Recognition of a TOBE domain-containing protein by a nanobody

A site made largely of loops poses a mixed chemical problem. Hydrophobic side chains lie among polar ones and exposed peptide groups, and a binder must cover the former while compensating the latter for any water it displaces. The target here, a TOBE domain-containing protein from Alteromonadales, presents such a surface to a nanobody. All structures and binding outcomes are computational predictions, and none has been measured.

Target sequence: FMGNYNVLSAPQAAQLLGLEIQGKLAIRPESIYVRESGREYAPHISKPTPAIIKNHQLLGNVIRYQVQVKGCEIAVDLLNRSSERLLQPGSKLELLFNLNELQQVS

Starting nanobody: EVQLVESGGGLVQPGGSLRLSCVGSGRDFEYYFVGWYRQAPGQEPEFLARIFLNFVPIYADSVKGRFTISRDLAKSTVYLQMDYLKPEDTAVYYCNANNVQRGAEAWGQGTQVTVSS

The two are predicted to dock like this:
Amino acid sequence: FMGNYNVLSAPQAAQLLGLEIQGKLAIRPESIYVRESGREYAPHISKPTPAIIKNHQLLGNVIRYQVQVKGCEIAVDLLNRSSERLLQPGSKLELLFNLNELQQVS
Amino acid sequence: EVQLVESGGGLVQPGGSLRLSCVGSGRDFEYYFVGWYRQAPGQEPEFLARIFLNFVPIYADSVKGRFTISRDLAKSTVYLQMDYLKPEDTAVYYCNANNVQRGAEAWGQGTQVTVSS
């Protein structure tokens, strides 16, 4: 039961995160971040991975982006702030994964 | 930057058991894959098992069912429980830690396991 999760197959987890695991890997859209220039990140945050915006959904105080990254399509949730512009399809960015929020599922 | 200290090797009779320990020190050890390898004289090194976080471990077929890897994140320690030991298990056993996100790898010094009557 994984309604609001990105679910990655074992090959996808290896391709995307370099993690060789059994079963599948799950991570919530709110546990994936867009890299900010000049910011340093904690050790539990993955190295940045290049990605491209595909589309979005406005979910009230959250914007859910569908993002293409290394052959996978991943949902990423960002806060809907009035001072920030929507990321347009084709926008290039870098994703960061919170490794503490990874869940192994089978 | 991560350092590994192995312990628990020794001489044991066939059919016996040993428990190896690998204590990791350094920042971010918990985000490393930690595994065990062994090498007997004149043989190629052999992967045995590895574990990441609280995920299901991966085992080589040669030891599946006899060896169990486990991890105590609070103690920064990874264990290899070896049961039903055979003379063919005689080797130097090495702990390895690998952080693919940071491109960092560390090896322990090795601990001798000898299975002999």
């Amino acid at each position: 039961f994984m309604g609001n999760y990105n679910v990655l197959s074992a090959p996808q987890a290896a391709q995307l995160l370099g993690l060789e695991i059994q079963g599948k890997l799950a991570i919530r859209p709110e546990s994936i971040y867009v890299r900010e220039s000049g910011r340093e990140y904690a050790p539990h945050i993955s190295k940045p991975t290049p990605a491209i915006i595909k589309n979005h959904q406005l979910l009230g105080n959250v914007i859910r982006y569908q993002v293409q990254v290394k052959g996978c399509e991943i949902a990423v949730d960002l806060l809907n702030r009035s001072s920030e512009r929507l990321l347009q399809p084709g926008s290039k960015l870098e994703l960061l994964f919170n490794l503490n929020e990874l869940q192994q599922v089978s | 930057e991560v350092q590994l200290v192995e312990s628990g090797g020794g001489l044991v009779q066939p059919g016996g058991s040993l428990r190896l320990s690998c204590v990791g020190s350094g920042r971010d050890f918990e985000y490393y894959f930690v595994g065990w390898y062994r090498q007997a004289p004149g043989q190629e090194p052999e992967f045995l098992a590895r574990i990441f976080l609280n995920f299901v471990p991966i085992y080589a077929d040669s030891v599946k069912g006899r060896f169990t890897i486990s991890r105590d994140l609070a103690k920064s320690t990874v264990y290899l429980q070896m049961d039903y030991l055979k003379p063919e298990d005689t080797a130097v056993y090495y702990c390895n830690a690998n952080n693919v996100q940071r491109g960092a790898e560390a090896w322990g010094q090795g601990t001798q396991v000898t299975v002999s009557s």

Residues are numbered sequentially along each chain, without an antibody numbering scheme. Each variant is made from, and compared with, the best design so far, called the parent sequence. All edits are in the binder, and target residues are identified as such.

1. The edits are E30->Y and F33->L in CDR1 and F55->L in CDR2. E30 grazes target N100, F33 rests on target L19 and E20, and F55 covers target I21, L25 and Q104. After these edits, the binder is predicted to show a large loss in affinity. No reliable binding pose emerges, so the loss cannot be traced to a particular contact.

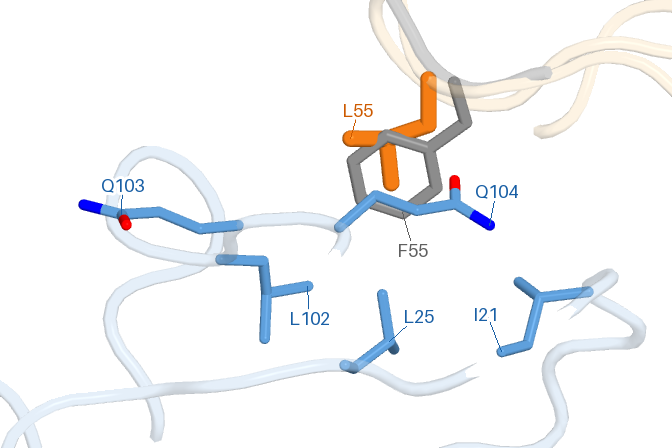
F55->L beside target I21, L25, L102, Q103 and Q104, with the old side chain gray, the new one orange and the target residues blue. Only one of the repeated predictions is pictured each time, with dashes for its possible hydrogen bonds; the text counts only contacts that most of the models share.

2. This variant combines F33->A, F55->L and I58->T. F33 lies against target L19 and E20, F55 against target I21, L25 and Q104, and I58 against target I21. The modelled interface is plausibly less stable. L55 keeps target L25 and Q104, but A33 and T58 make no lasting contact. Although L53 gains target L99, Y31 loses its packing and hydrogen bond with target N100. Uncovering target I21 and loosening Y31 may both contribute.

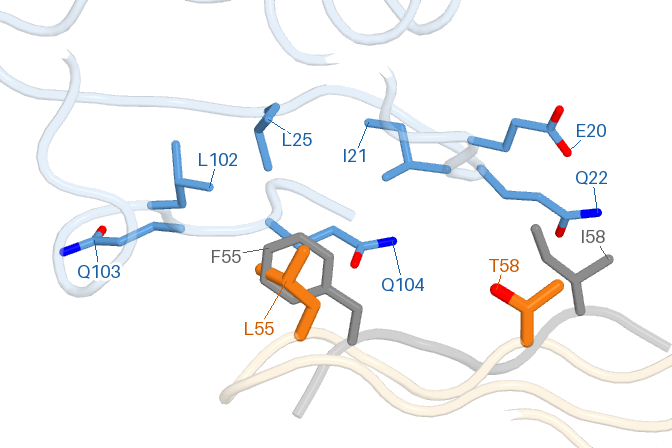
F55->L and I58->T, with target E20, I21, Q22, L25 and Q104.

3. E30->N accompanies V100->Y and Q101->R in CDR3. E30 brushes target N100, V100 sits on target G18, and Q101 touches target S46 while hydrogen-bonding to the backbone of target L17 and K47. The prediction, in short: likely much worse binding. The complex has no dependable pose. Larger side chains may fit poorly where CDR3 approaches the target backbone.

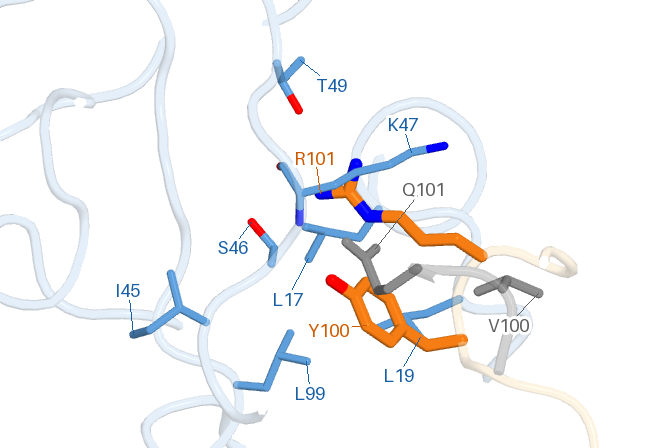
Q101->R and V100->Y laid onto the parent's pose, near target L17, L19, S46 and K47.

4. The edits are D28->W, I58->T and R102->Y. D28 meets target P43, I58 meets target I21, and R102 hydrogen-bonds to the backbone of target I45. Affinity is expected to fall far below that of the parent sequence, and the new contacts are uncertain. Tyrosine may be unable to reproduce arginine's flexible reach to a backbone carbonyl, although that edit is not isolated.

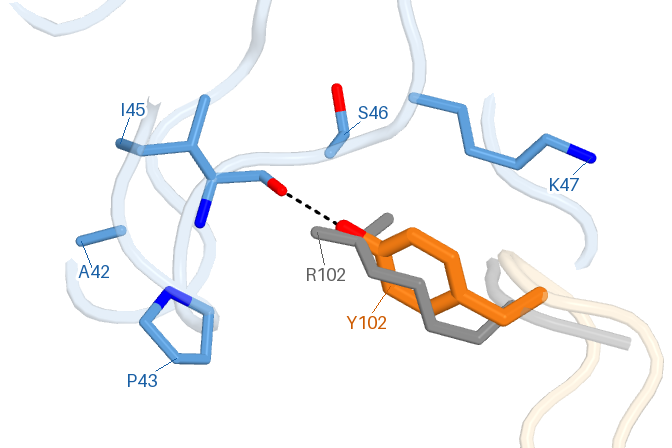
R102->Y, with target A42, P43, I45, S46 and K47.

5. F33->S and F52->Y are combined with R102->Y. Both phenylalanines lean on target L19, F33 also touches target E20, and R102 bonds to the backbone of target I45. The computed interface is plausibly far less stable, with no well-defined geometry. More polar surroundings for the target leucine, or removal of the arginine's hydrogen bond, could be responsible.

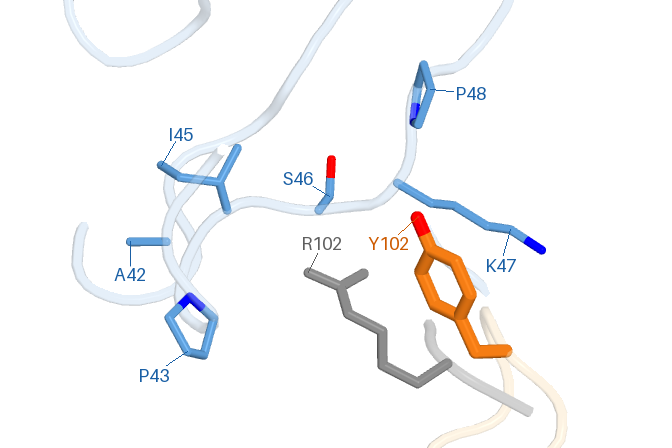
R102->Y superimposed on the parent's pose, near target A42, P43, I45 and K47.

6. This variant carries Y31->F, L53->K and V56->A. Y31 lies against target P43, H44 and N100, hydrogen-bonding to the last. L53 skims target L99, and V56 meets target Q104 through packing and a backbone hydrogen bond. In brief, worse binding is predicted. F31 touches target H44, L99 and N100 without the hydrogen bond, K53 bonds to the backbone of target L99, and A56 retains only its backbone bond. The lysine's new bond apparently does not offset the lost hydroxyl and reduced packing.

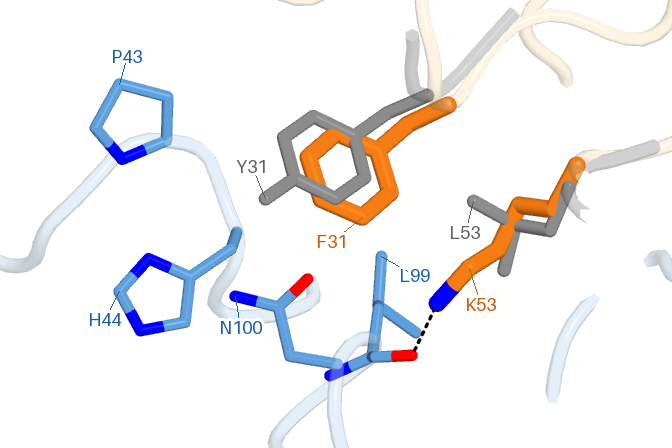
Y31->F and L53->K, with target P43, H44, L99 and N100.

7. The edits are Y31->T, R50->T and F55->E. Y31 spans target P43, H44 and N100, R50 only just reaches target E20, and F55 covers target I21, L25 and Q104. The binder is predicted to lose much of its affinity and cannot be placed reliably. A carboxylate is probably costly to bury among aliphatic side chains, and threonine lacks the span of tyrosine.

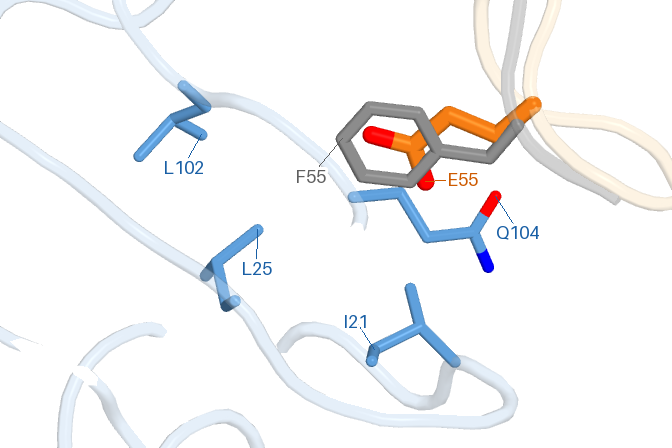
F55->E laid onto the parent's pose, among target I21, L25, L102 and Q104.

8. E30->D, F55->L and I58->L are made together. E30 grazes target N100, while F55 and I58 share target I21, with F55 extending to target L25 and Q104. The predicted interface is plausibly less stable. D30 and L58 have no persistent partner, and L55 touches only target L25. Neither leucine reaches target I21, which suggests that preserving hydrophobic character need not preserve fit.

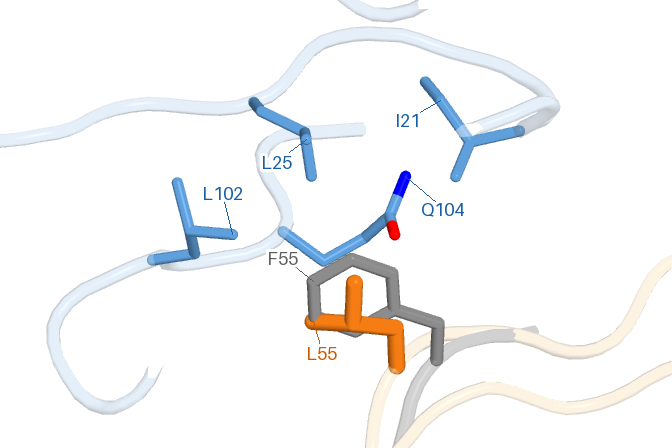
F55->L, with target I21, L25, L102 and Q104.

9. This variant introduces Y31->L, V56->Y and Q101->E. Y31 engages target P43, H44 and N100, V56 adjoins target Q104, and Q101 bonds to the backbone of target L17 and K47. The computed verdict: likely much worse binding. No trustworthy pose is found. Leucine and charged glutamate cannot donate side-chain hydrogen bonds as tyrosine and glutamine can, which may account for part of the loss.

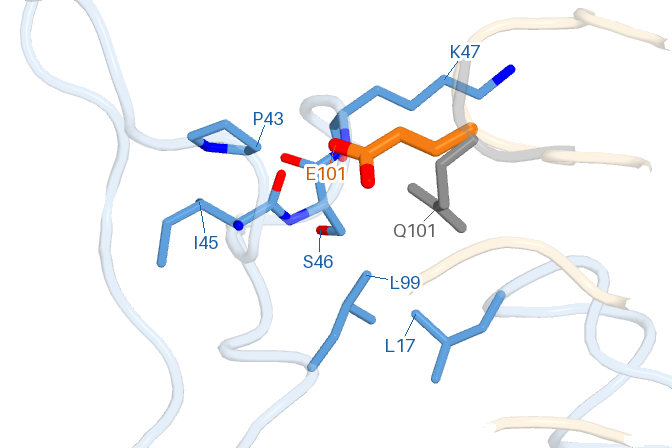
Q101->E placed on the parent's pose, near target L17, I45, S46 and K47.

10. The edits are D28->I, Y31->S and R102->D. The old residues share one target loop, with D28 at target P43, Y31 at target P43 and H44, and R102 at the backbone of target I45. A large drop in affinity is expected, and the binding geometry is unresolved. The loop probably loses support, since serine offers little packing surface and aspartate cannot donate to a carbonyl.

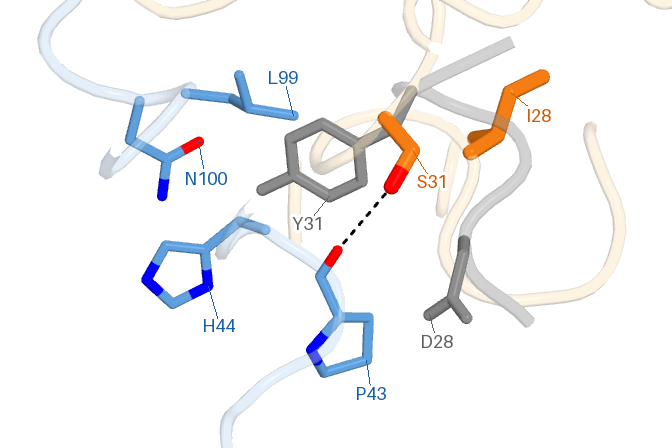
Y31->S and D28->I, with target P43, H44, L99 and N100.

11. F33->Y and L53->R are combined with F55->L. F33 rests on target L19 and E20, L53 skims target L99, and F55 covers target I21, L25 and Q104. The modelled interface is plausibly more stable, and this variant becomes the parent sequence. Y33 keeps target L19 and hydrogen-bonds to the backbone of target E20. R53 lies against target N100 and bonds to it, while L55 retains target L25 and Q104. Elsewhere, Y31 gains target L99 and I58 gains target E20. Since F55->L also occurs in poorer variants, the new hydrogen bonds are the likelier cause, though neither is tested alone.

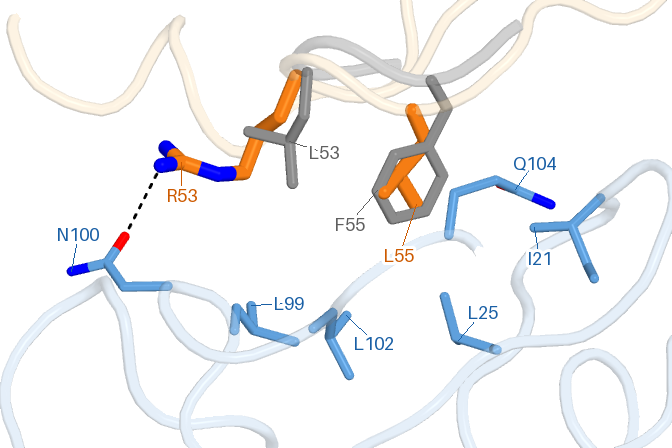
F55->L and L53->R, with target I21, L25, L99, N100 and Q104.

12. The edits are Y31->A, R50->G and V56->T. In the new parent sequence, Y31 contacts target P43, H44, L99 and N100, R50 forms a salt bridge with target E20, and V56 adjoins target Q104. The prediction, in short: likely far worse binding. No convincing pose remains. Removing both the aromatic ring and the charge pair is a reasonable explanation, but their shares are unknown.

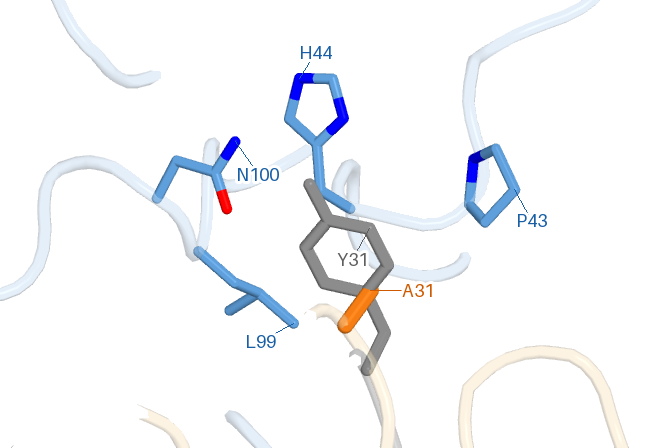
Y31->A, with target P43, H44, L99 and N100.

13. This variant carries Y33->A, V56->N and I58->T. Y33 touches target L19 and bonds to the backbone of target E20, V56 adjoins target Q104, and I58 lies along target E20, I21 and Q22. The binder is predicted to gain affinity, and all three edits pass into the parent sequence. N56 keeps the backbone bond to target Q104, pairs backbone to backbone with target Q22, packs against both, and bonds to the backbone of target S106. T58 touches target I21 and Q22, L55 gains target I21, and A33 has no steady partner. Alanine 33 and threonine 58 also occur in the poorer variant 2, so the N56 network is the likeliest cause, although the backgrounds also differ at position 53.

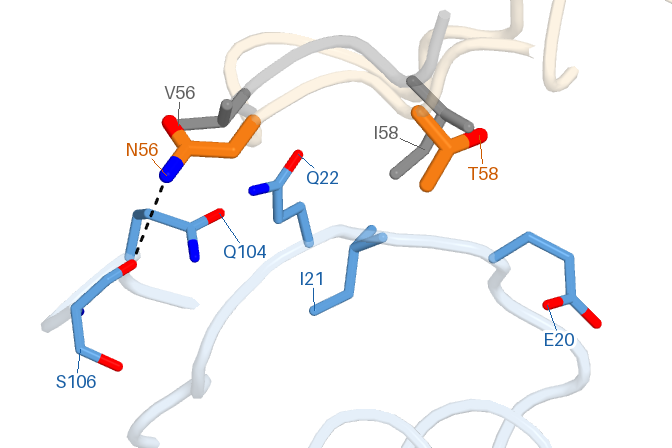
V56->N and I58->T, with target E20, I21, Q22, Q104 and S106.

14. D28->I accompanies V100->G and R102->Y. D28 touches target P43, V100 sits on target G18, and R102 now bonds to the backbone of both target A42 and I45. The computed interface is plausibly much less stable, and no pose can be assigned with confidence. Glycine may loosen CDR3, while tyrosine probably cannot bridge the backbone groups that arginine reaches.

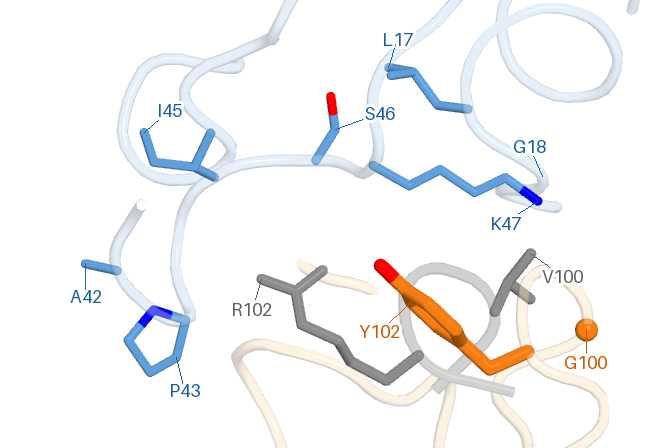
R102->Y and V100->G laid onto the parent's pose, near target G18, A42, P43 and I45.

15. The edits are Y31->F, N56->K and R102->K. Y31 hydrogen-bonds to target N100, N56 to target Q22, Q104 and S106, and R102 to target A42 and I45. In brief, much worse binding is predicted. The new contacts cannot be established. A ring survives at position 31 and a charge at 102, so the particular arrangement of hydrogen-bonding groups at the edited positions may be what matters.

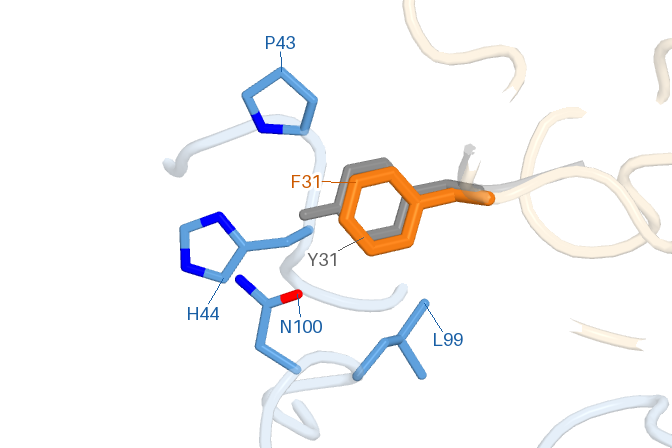
Y31->F, with target P43, H44, L99 and N100.

16. R53->Y, N56->V and P57->Y all alter CDR2. R53 bonds to target N100, N56 links target Q22, Q104 and S106, and P57 brushes target Q22. The binder is expected to show a large loss in affinity, with no reliable pose. Valine 56 is compatible with binding in earlier models, so losing the arginine or the proline's backbone restraint may add to the cost of this reversion.

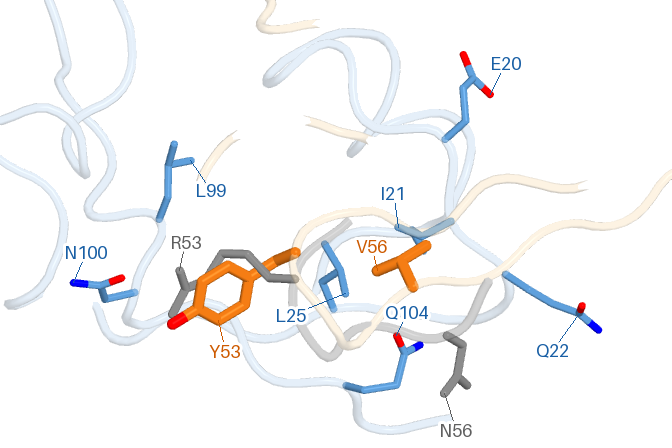
N56->V and R53->Y superimposed on the parent's pose, near target I21, Q22, N100 and Q104.

17. This variant combines F52->L, R53->S and L55->R. F52 leans on target L19, R53 bonds to target N100, and L55 nestles among target I21, L25 and L102. The predicted interface is plausibly far less stable, and its geometry is uncertain. Arginine probably suits the aliphatic patch poorly, as glutamate may in variant 7, although the shorter side chains at 52 and 53 could also contribute.

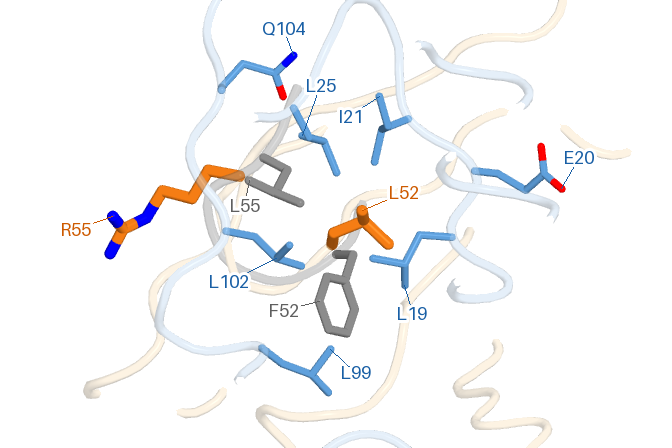
L55->R and F52->L placed on the parent's pose, near target L19, I21, L25 and L102.

18. The edits are D28->N, R53->Q and N56->L. D28 meets target P43, R53 bonds to target N100, and N56 joins target Q22, Q104 and S106. The computed verdict: likely much worse binding. No dependable pose is available to explain it. Leucine resembles asparagine in shape but lacks its polar amide, and glutamine may fall short of arginine's reach.

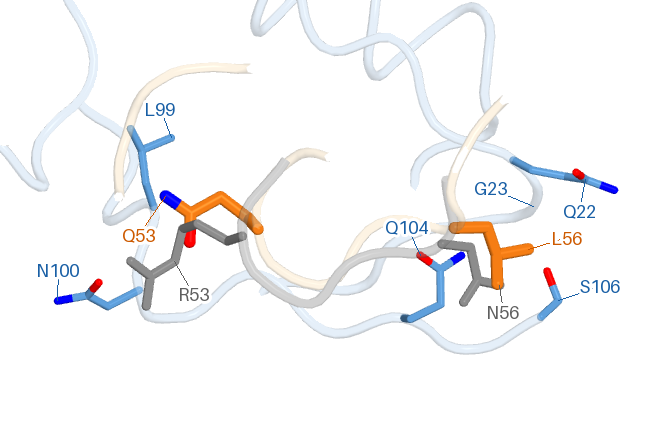
N56->L and R53->Q laid onto the parent's pose, near target Q22, N100, Q104 and S106.

The best design overall is variant 13, which differs from the start by F33->A, L53->R, F55->L, V56->N and I58->T. It is predicted to bind far better than the starting nanobody, and its interface is modelled with confidence.

Final nanobody: EVQLVESGGGLVQPGGSLRLSCVGSGRDFEYYAVGWYRQAPGQEPEFLARIFRNLNPTYADSVKGRFTISRDLAKSTVYLQMDYLKPEDTAVYYCNANNVQRGAEAWGQGTQVTVSS

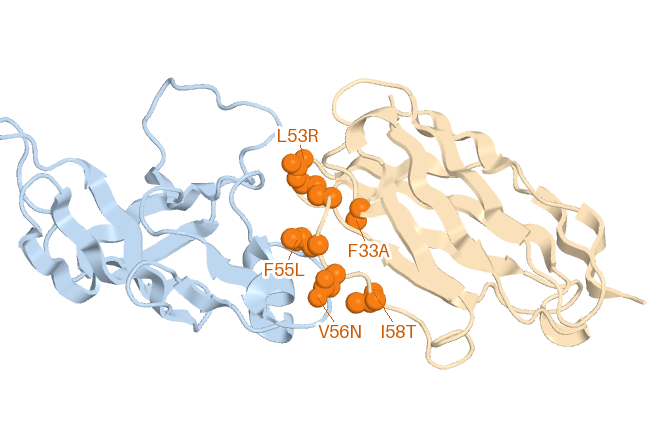
The whole final complex, with the target pale blue, the binder pale orange and the side chains that differ from the start as orange spheres.

The predictions favor a binder that combines hydrophobic packing with hydrogen bonds, many of them to the target backbone. In CDR2, this means F52 against target L19 and a nonpolar residue at 55, here leucine, against target I21, L25 and L102. Beside them, arginine at 53 reaches target N100, and asparagine at 56 links target Q22 with target Q104 and S106. In CDR1, tyrosine at 31 supplies a ring for target P43 and H44 and a hydroxyl for target N100. In CDR3, V100 covers target G18, while Q101 and R102 offer long polar side chains to the backbone. Positions 33 and 58 can be small when R53 and N56 are present.

The predictions disfavor charge at 55, replacement of Y31, Q101 or R102, and loss of R53 or N56 once they are installed. Because every variant contains several edits, these preferences are inferred from combinations, and a substitution that is tolerated among one set of neighbors may not be among another.